# Learning Nanobody Design Against a Bacterial DUF2185 Protein

The target is a bacterial DUF2185 domain-containing protein.

Target sequence: MKFPFEDAPNMATITCCHVIDREKPILYVSHDADDGMWQFLCGEVHELEDGKIVSLYKIFDMDNTVGALYKMPCGYCAERAAVTEGWTIRKK

Starting nanobody, numbered sequentially along the chain: QVQLVETGGGLVQPGGSLRLSCTASGYSFSGAIMNWVRQAPGKGLEWLSGINGDGDSKYYVDSVKGRFTISRDNAKNTLYLQMNSLQPDDTAVYFCARKDLATRSNPGETYWGQGTQVTVSS

In silico complex, binder last:
């Protein structure tokens, strides 16, 4: 699947250790309004130290289904019940 | 209340070096993702580099790779940016920023310092 984001593939994003360690899938995505940062999270409650910084390409390589969100504007988030489900997008 | 204070800015000649520090007070520095962000005159914010709580993941934009090094000392609640080979295009206000993980109830908050001016000029 071709990388659909207009953002550079080496753009920094935030994820959690649960995603990087492949313990949990990406179920919650935020495109933050204040700085344009993307966050790709498992959706569980997190401690501060759970945060990791990775490239947007790394996230897409791990789970290309996040590519469906490529046009989600800043200030929106998306959630899904499982990797096989569609995204529910809402304004934050 | 998280407070972030940047120091170490100043005037430097092209090719020079500066080390910026950002000291956090209030709550939790040690687990938080920290970033350096700059704003050149008349331009938007540029996110230069970030580092996670234990320092095992870091990012740099291409324009500063090899010249700038981000680091942290959690015992001192301090974030650093070592800037080498400075050029006039690096002239900007440099901000320290703490970025929290988003939750379903709250966006990922950014806490900003006041900034420190770096000027690279002959």
């Amino acid at each position: 699947m071709k990388f659909p984001f207009e953002d550079a593939p080496n753009m920094a994003t935030i994820t959690c250790c649960h995603v990087i360690d492949r313990e949990k899938p990406i179920l919650y995505v935020s495109h933050d309004a204040d700085d344009g940062m993307w966050q790709f999270l498992c959706g569980e409650v997190h401690e501060l130290e759970d945060g990791k910084i990775v490239s947007l390409y790394k996230i897409f390589d791990m789970d290309n289904t996040v590519g469906a969100l490529y046009k989600m504007p800043c200030g929106y988030c998306a959630e899904r019940a499982a990797v096989t489900e569609g995204w529910t997008i809402r304004k934050k | 209340q998280v407070q972030l204070v940047e120091t170490g800015g100043g005037l430097v000649q092209p090719g020079g070096s500066l080390r910026l520090s950002c000291t956090a007070s209030g709550y939790s520095f040690s687990g938080a993702i920290m970033n350096w962000v700059r704003q050149a005159p008349g331009k938007g914010l540029e996110w230069l580099s970030g580092i996670n709580g234990d320092g095992d993941s870091k990012y740099y934009v291409d324009s500063v790779k090899g010249r700038f090094t981000i680091s942290r000392d959690n015992a001192k609640n301090t974030l650093y940016l070592q800037m080498n080979s400075l050029q006039p295009d690096d002239t900007a206000v440099y901000f320290c920023a703490r970025k929290d993980l988003a939750t379903r109830s709250n966006p990922g908050e950014t806490y900003w310092g006041q900034g420190t001016q770096v000027t690279v000029s002959s």

All structures and binding effects described here are computed, not measured.

## 1. P107D

What happens when the binder's P107, in CDR3, becomes aspartate?

Prediction: The effect is positive. Proline only brushes the target's K92, whereas aspartate forms a salt bridge with it and hydrogen-bonds to the backbone of target A33. These gains appear to outweigh sitting against the like-charged target D32 and losing bonds to target D34. This design becomes the template.

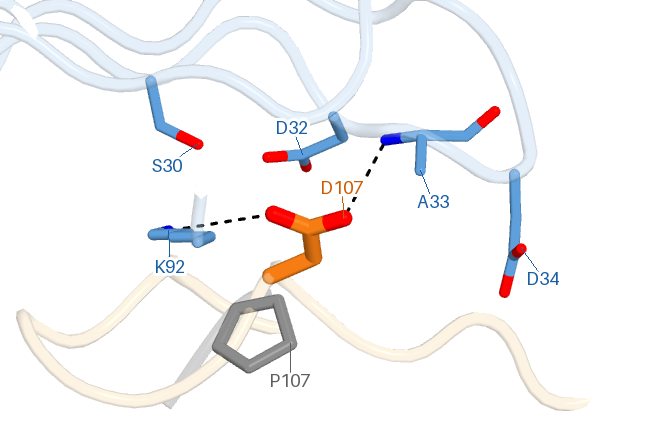
P107D, with the old side chain in gray, the new one in orange, and target S30, D32, A33, D34 and K92 in blue. Only one of the repeated predictions is pictured each time, with dashes for its possible hydrogen bonds; the text counts only contacts that most of the models share.

## 2. D100E

Does it matter if the acidic side chain at CDR3 position 100 grows by one carbon?

Prediction: The change is deleterious. Both residues bond to target Q39 through their backbone, so that contact does not explain the result. The neighboring binder L101 loses touch with target I14, which may mean the loop is disturbed.

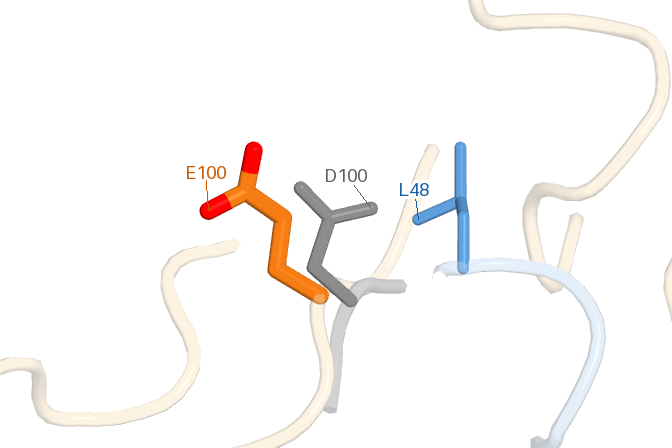
D100E, shown with target L48.

## 3. G31Y

How does a tyrosine fare in place of the CDR1 glycine at position 31?

Prediction: It is neutral, and the template stays as it is. Tyrosine rests against target L48 and E49, which glycine hardly reaches. Meanwhile, binder N52 loses its hydrogen bond to the backbone of target G51, so gains and losses may cancel.

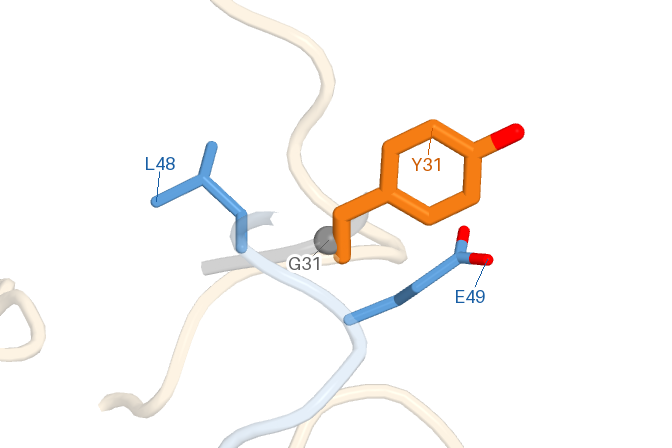
G31Y beside target L48 and E49.

## 4. I33F

What follows from exchanging I33 in CDR1 for an aromatic phenylalanine?

Prediction: The effect is strongly negative. Isoleucine nestles against target I14, G51 and I53. Phenylalanine keeps I14 and I53 but loses G51, and binder L101 also parts from I14. The ring is probably too bulky for this nonpolar patch.

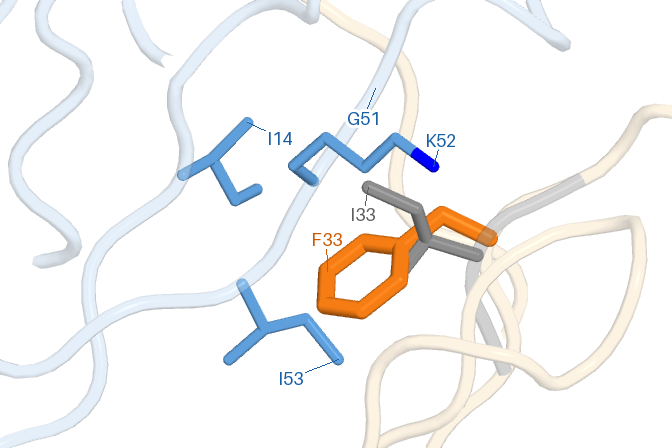
I33F with target I14, G51, K52 and I53.

## 5. S28I

What if the small, polar S28 of CDR1 becomes isoleucine?

Prediction: The change is neutral and is not kept. Either side chain only grazes target L48, which suggests that the position is too peripheral for extra hydrophobic surface to count.

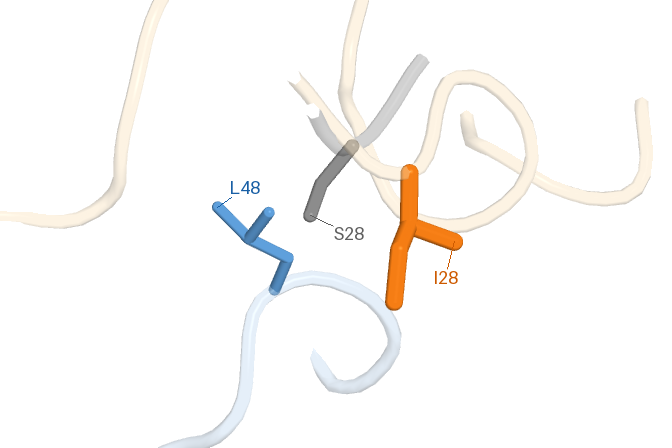
S28I near target L48.

## 6. K99R

How does the binder respond to arginine in place of lysine at CDR3 position 99?

Prediction: The swap is deleterious. Arginine preserves the salt bridges to target D32 and D35 but gives up lysine's contact with target I14 and M37. Lysine seems to supply both a charge and a well-fitted hydrocarbon stem.

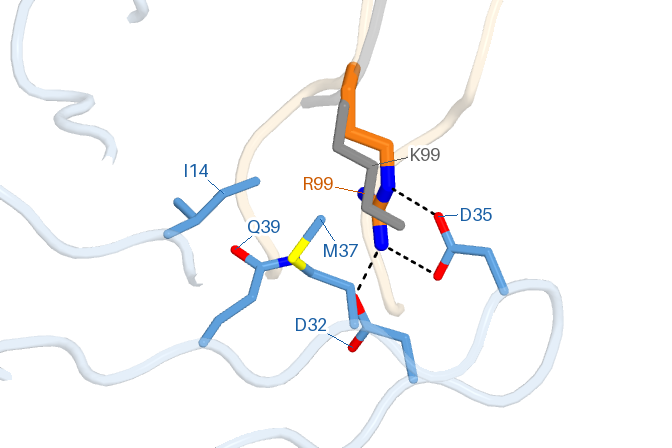
K99R among target I14, D32, D35, M37 and Q39.

## 7. T110I

What is the effect of replacing T110 in CDR3 with isoleucine, which is similarly branched but nonpolar?

Prediction: It is beneficial, and T110I joins P107D in the template. Threonine's hydrogen bond to target D35 gives way to a glancing contact. However, binder K99 now lies against D35, and the backbone of binder Y60 bonds to target N10, so the benefit may be indirect.

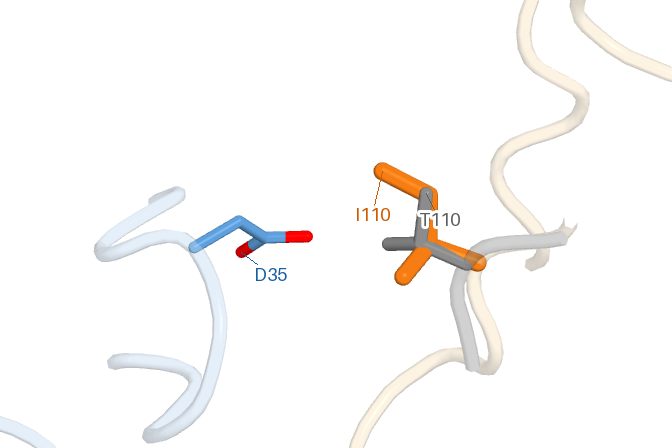
T110I next to target D35.

## 8. L101G

What happens when CDR3 residue L101 is reduced to glycine?

Prediction: The change is strongly deleterious. Leucine fits against target I14, H46 and G51, while glycine scarcely reaches I14 and Q39. Removing the side chain likely leaves a gap and makes the loop more flexible.

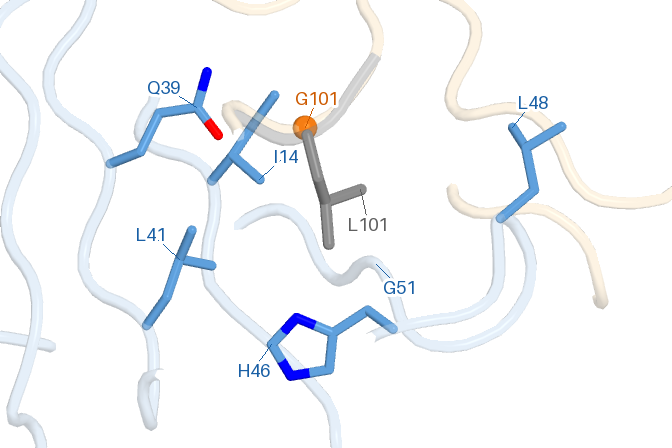
L101G with target I14, Q39, L41, H46, L48 and G51.

## 9. K99R

With I110 now in the template, how does arginine fare at CDR3 position 99?

Prediction: This time the negative effect is large. Again the salt bridges to target D32 and D35 survive, and again the packing against target I14 and M37 disappears. The repeat supports the idea that charge alone is not enough here.

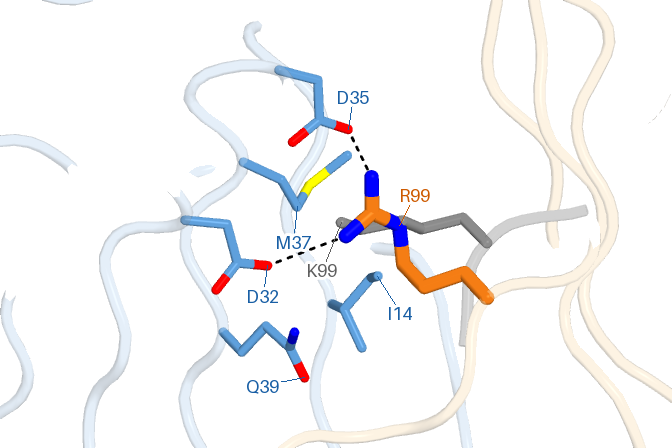
K99R, drawn with target I14, D32, D35, M37 and Q39.

## 10. I33F

And what does phenylalanine at CDR1 position 33 do in this template?

Prediction: It remains strongly deleterious. Isoleucine here touches target I14, G51 and K52, whereas the ring touches I14 and I53. Contact with G51 is lost in both templates, pointing to a mismatch in shape.

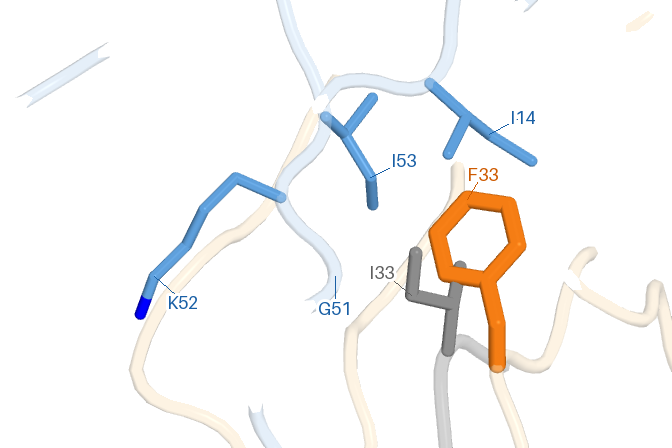
I33F alongside target I14, G51, K52 and I53.

## 11. A102D

What comes of putting aspartate in place of the small A102 in CDR3?

Prediction: The effect is strongly negative. Aspartate retains alanine's contacts with target Q39, and adds hydrogen bonds to target Y28, S30 and Q39 and a salt bridge to target K92. But it also brings another negative charge close to target D32. Repulsion and the cost of stripping water from a carboxylate plausibly exceed the value of the new bonds.

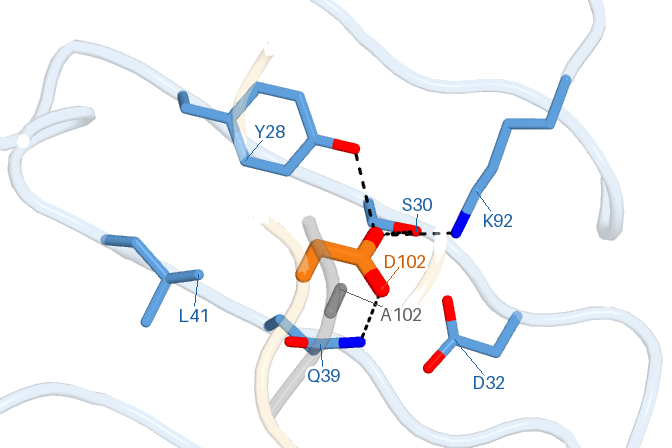
A102D among target Y28, S30, D32, Q39, L41 and K92.

## 12. I110K

How does a positively charged lysine compare with isoleucine at CDR3 position 110?

Prediction: It is strongly deleterious. Lysine forms a salt bridge with target D35, which isoleucine only skims. Elsewhere, binder D56 loses its salt bridge to target K52, and binder N52 shifts its hydrogen bond from target G51 to I53. The new pairing may come at the expense of CDR2's fit.

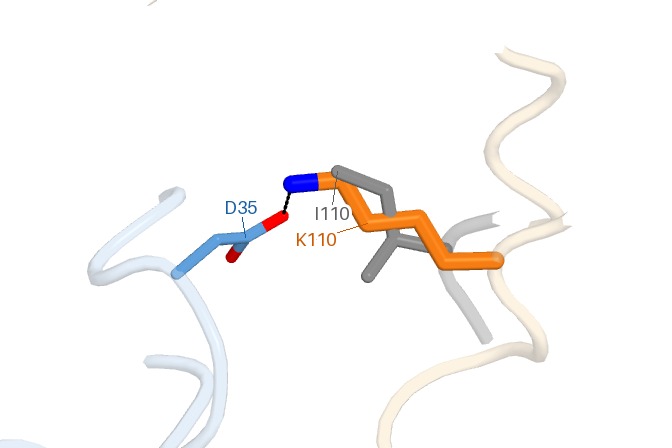
I110K beside target D35.

## 13. K58F

What if K58 in CDR2 is exchanged for phenylalanine?

Prediction: The change is beneficial, and the template takes on K58F. Neither residue does more than brush target I53, so direct contact offers no explanation. Binder D54 gains a salt bridge with target K52 and binder L101 reaches target L41, perhaps reflecting a small adjustment across the interface.

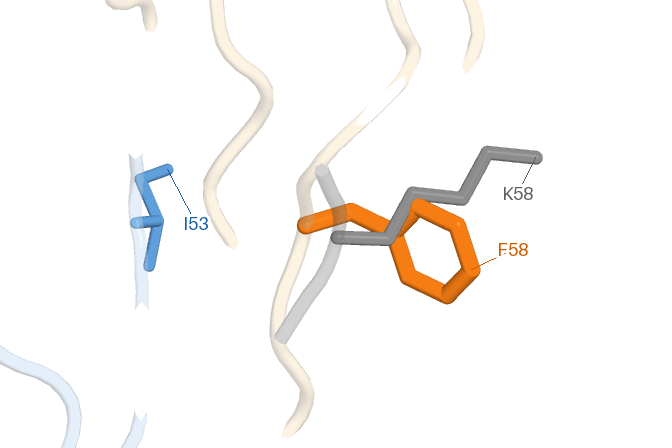
K58F near target I53.

## 14. S57P

How does proline do in place of the adjacent CDR2 residue, S57?

Prediction: Its effect is negative. Serine lies against target I53 and hydrogen-bonds to its backbone. Proline, which cannot donate a hydrogen bond, makes no lasting contact with the target. Binder D56 also loses its salt bridge to target K52, suggesting that the rigid ring reshapes the loop.

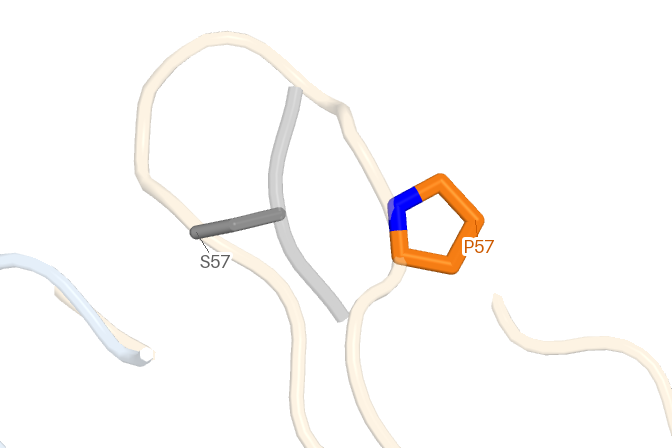
S57P, with the old binder laid onto the new pose and no target residue close enough to draw.

## 15. I33V

What results from shortening I33 in CDR1 to valine?

Prediction: The change is deleterious. Valine still meets target I14, G51 and I53, but presumably fills the space less fully. The salt bridge between binder D54 and target K52 is also lost. Taken with phenylalanine, this suggests a narrow size preference.

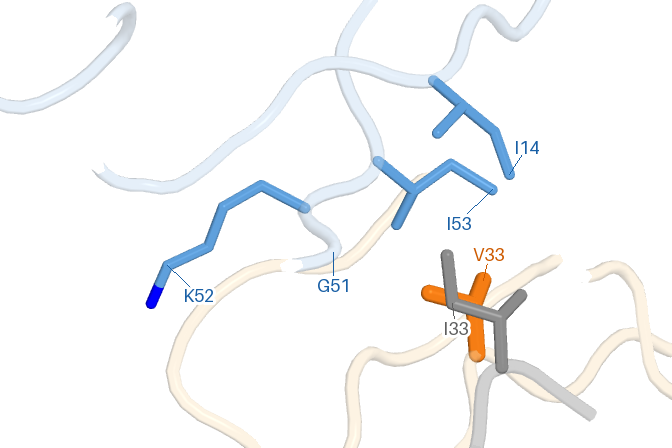
I33V with target I14, G51, K52 and I53.

## 16. D100R

What does reversing the charge at CDR3 position 100 do?

Prediction: It has a large negative effect. The backbone bond to target Q39 persists, but binder R98 leaves target L48 and binder G108 loses its backbone bond to target D32. Since glutamate is also unfavorable, the short aspartate may help hold the loop in shape.

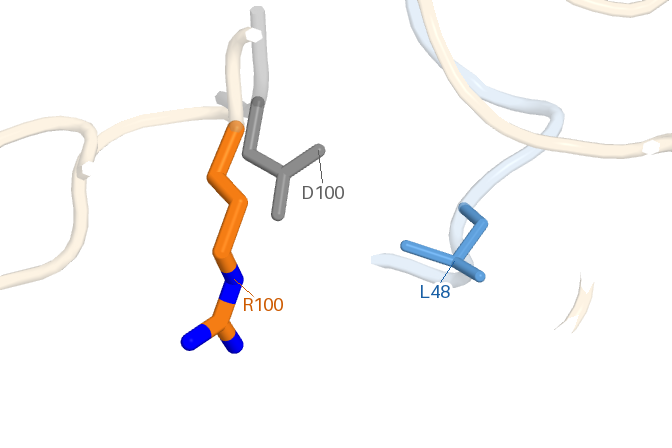
D100R, shown with target L48.

## 17. T103F

How does the binder fare with phenylalanine in place of T103 in CDR3?

Prediction: The substitution is deleterious. Threonine's backbone hydrogen-bonds to target Y28 and K92, while phenylalanine instead leans on target E44 and V45. Binder N106 and G108 lose backbone bonds to the target too, so the ring may draw the loop out of position.

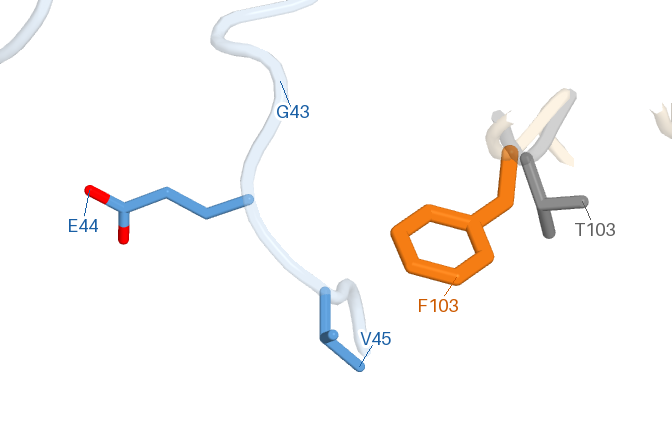
T103F beside target G43, E44 and V45.

## What this target wants from a binder

The best design combines K58F, P107D and T110I, and their joint predicted effect relative to the starting nanobody is strongly positive.

Final sequence: QVQLVETGGGLVQPGGSLRLSCTASGYSFSGAIMNWVRQAPGKGLEWLSGINGDGDSFYYVDSVKGRFTISRDNAKNTLYLQMNSLQPDDTAVYFCARKDLATRSNDGEIYWGQGTQVTVSS

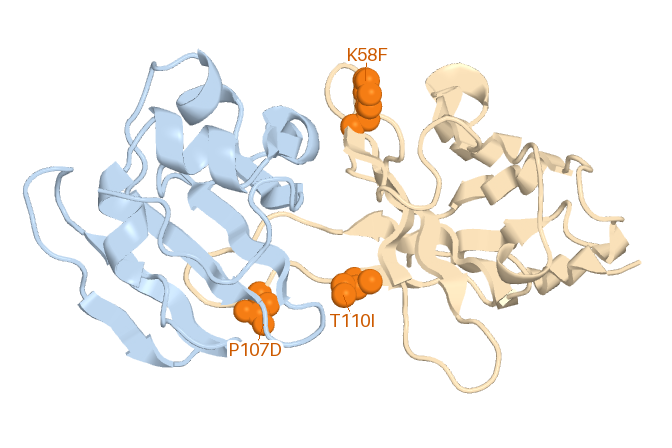
The whole final complex, with the target in pale blue, the binder in pale orange and the side chains that differ from the start as orange spheres.

The predictions favor a closely fitted nonpolar core around target I14. On the binder, this means isoleucine at 33, leucine at 101 and lysine at 99, whose charged tip also pairs with target D32 and D35.

Around that core, they favor keeping the binder's short D100, small uncharged A102 and T103, whose backbones bond to target Q39, Y28 and K92, along with S57, which bonds to the backbone of target I53. Aspartate at binder position 107 suits target K92. Binder D54 and D56 pair with target K52, and binder R104 with target E79, although no change tests those positions. Nonpolar residues are preferred at binder positions 58 and 110, probably for indirect reasons, while added bulk at 28 and 31 makes no clear difference.

The predictions argue against resizing the core side chains, lengthening residue 100, or introducing proline at 57, aspartate at 102, phenylalanine at 103 or lysine at 110. On this target, a new salt bridge is not enough to improve predicted binding, and it has to be weighed against the fit of the whole interface.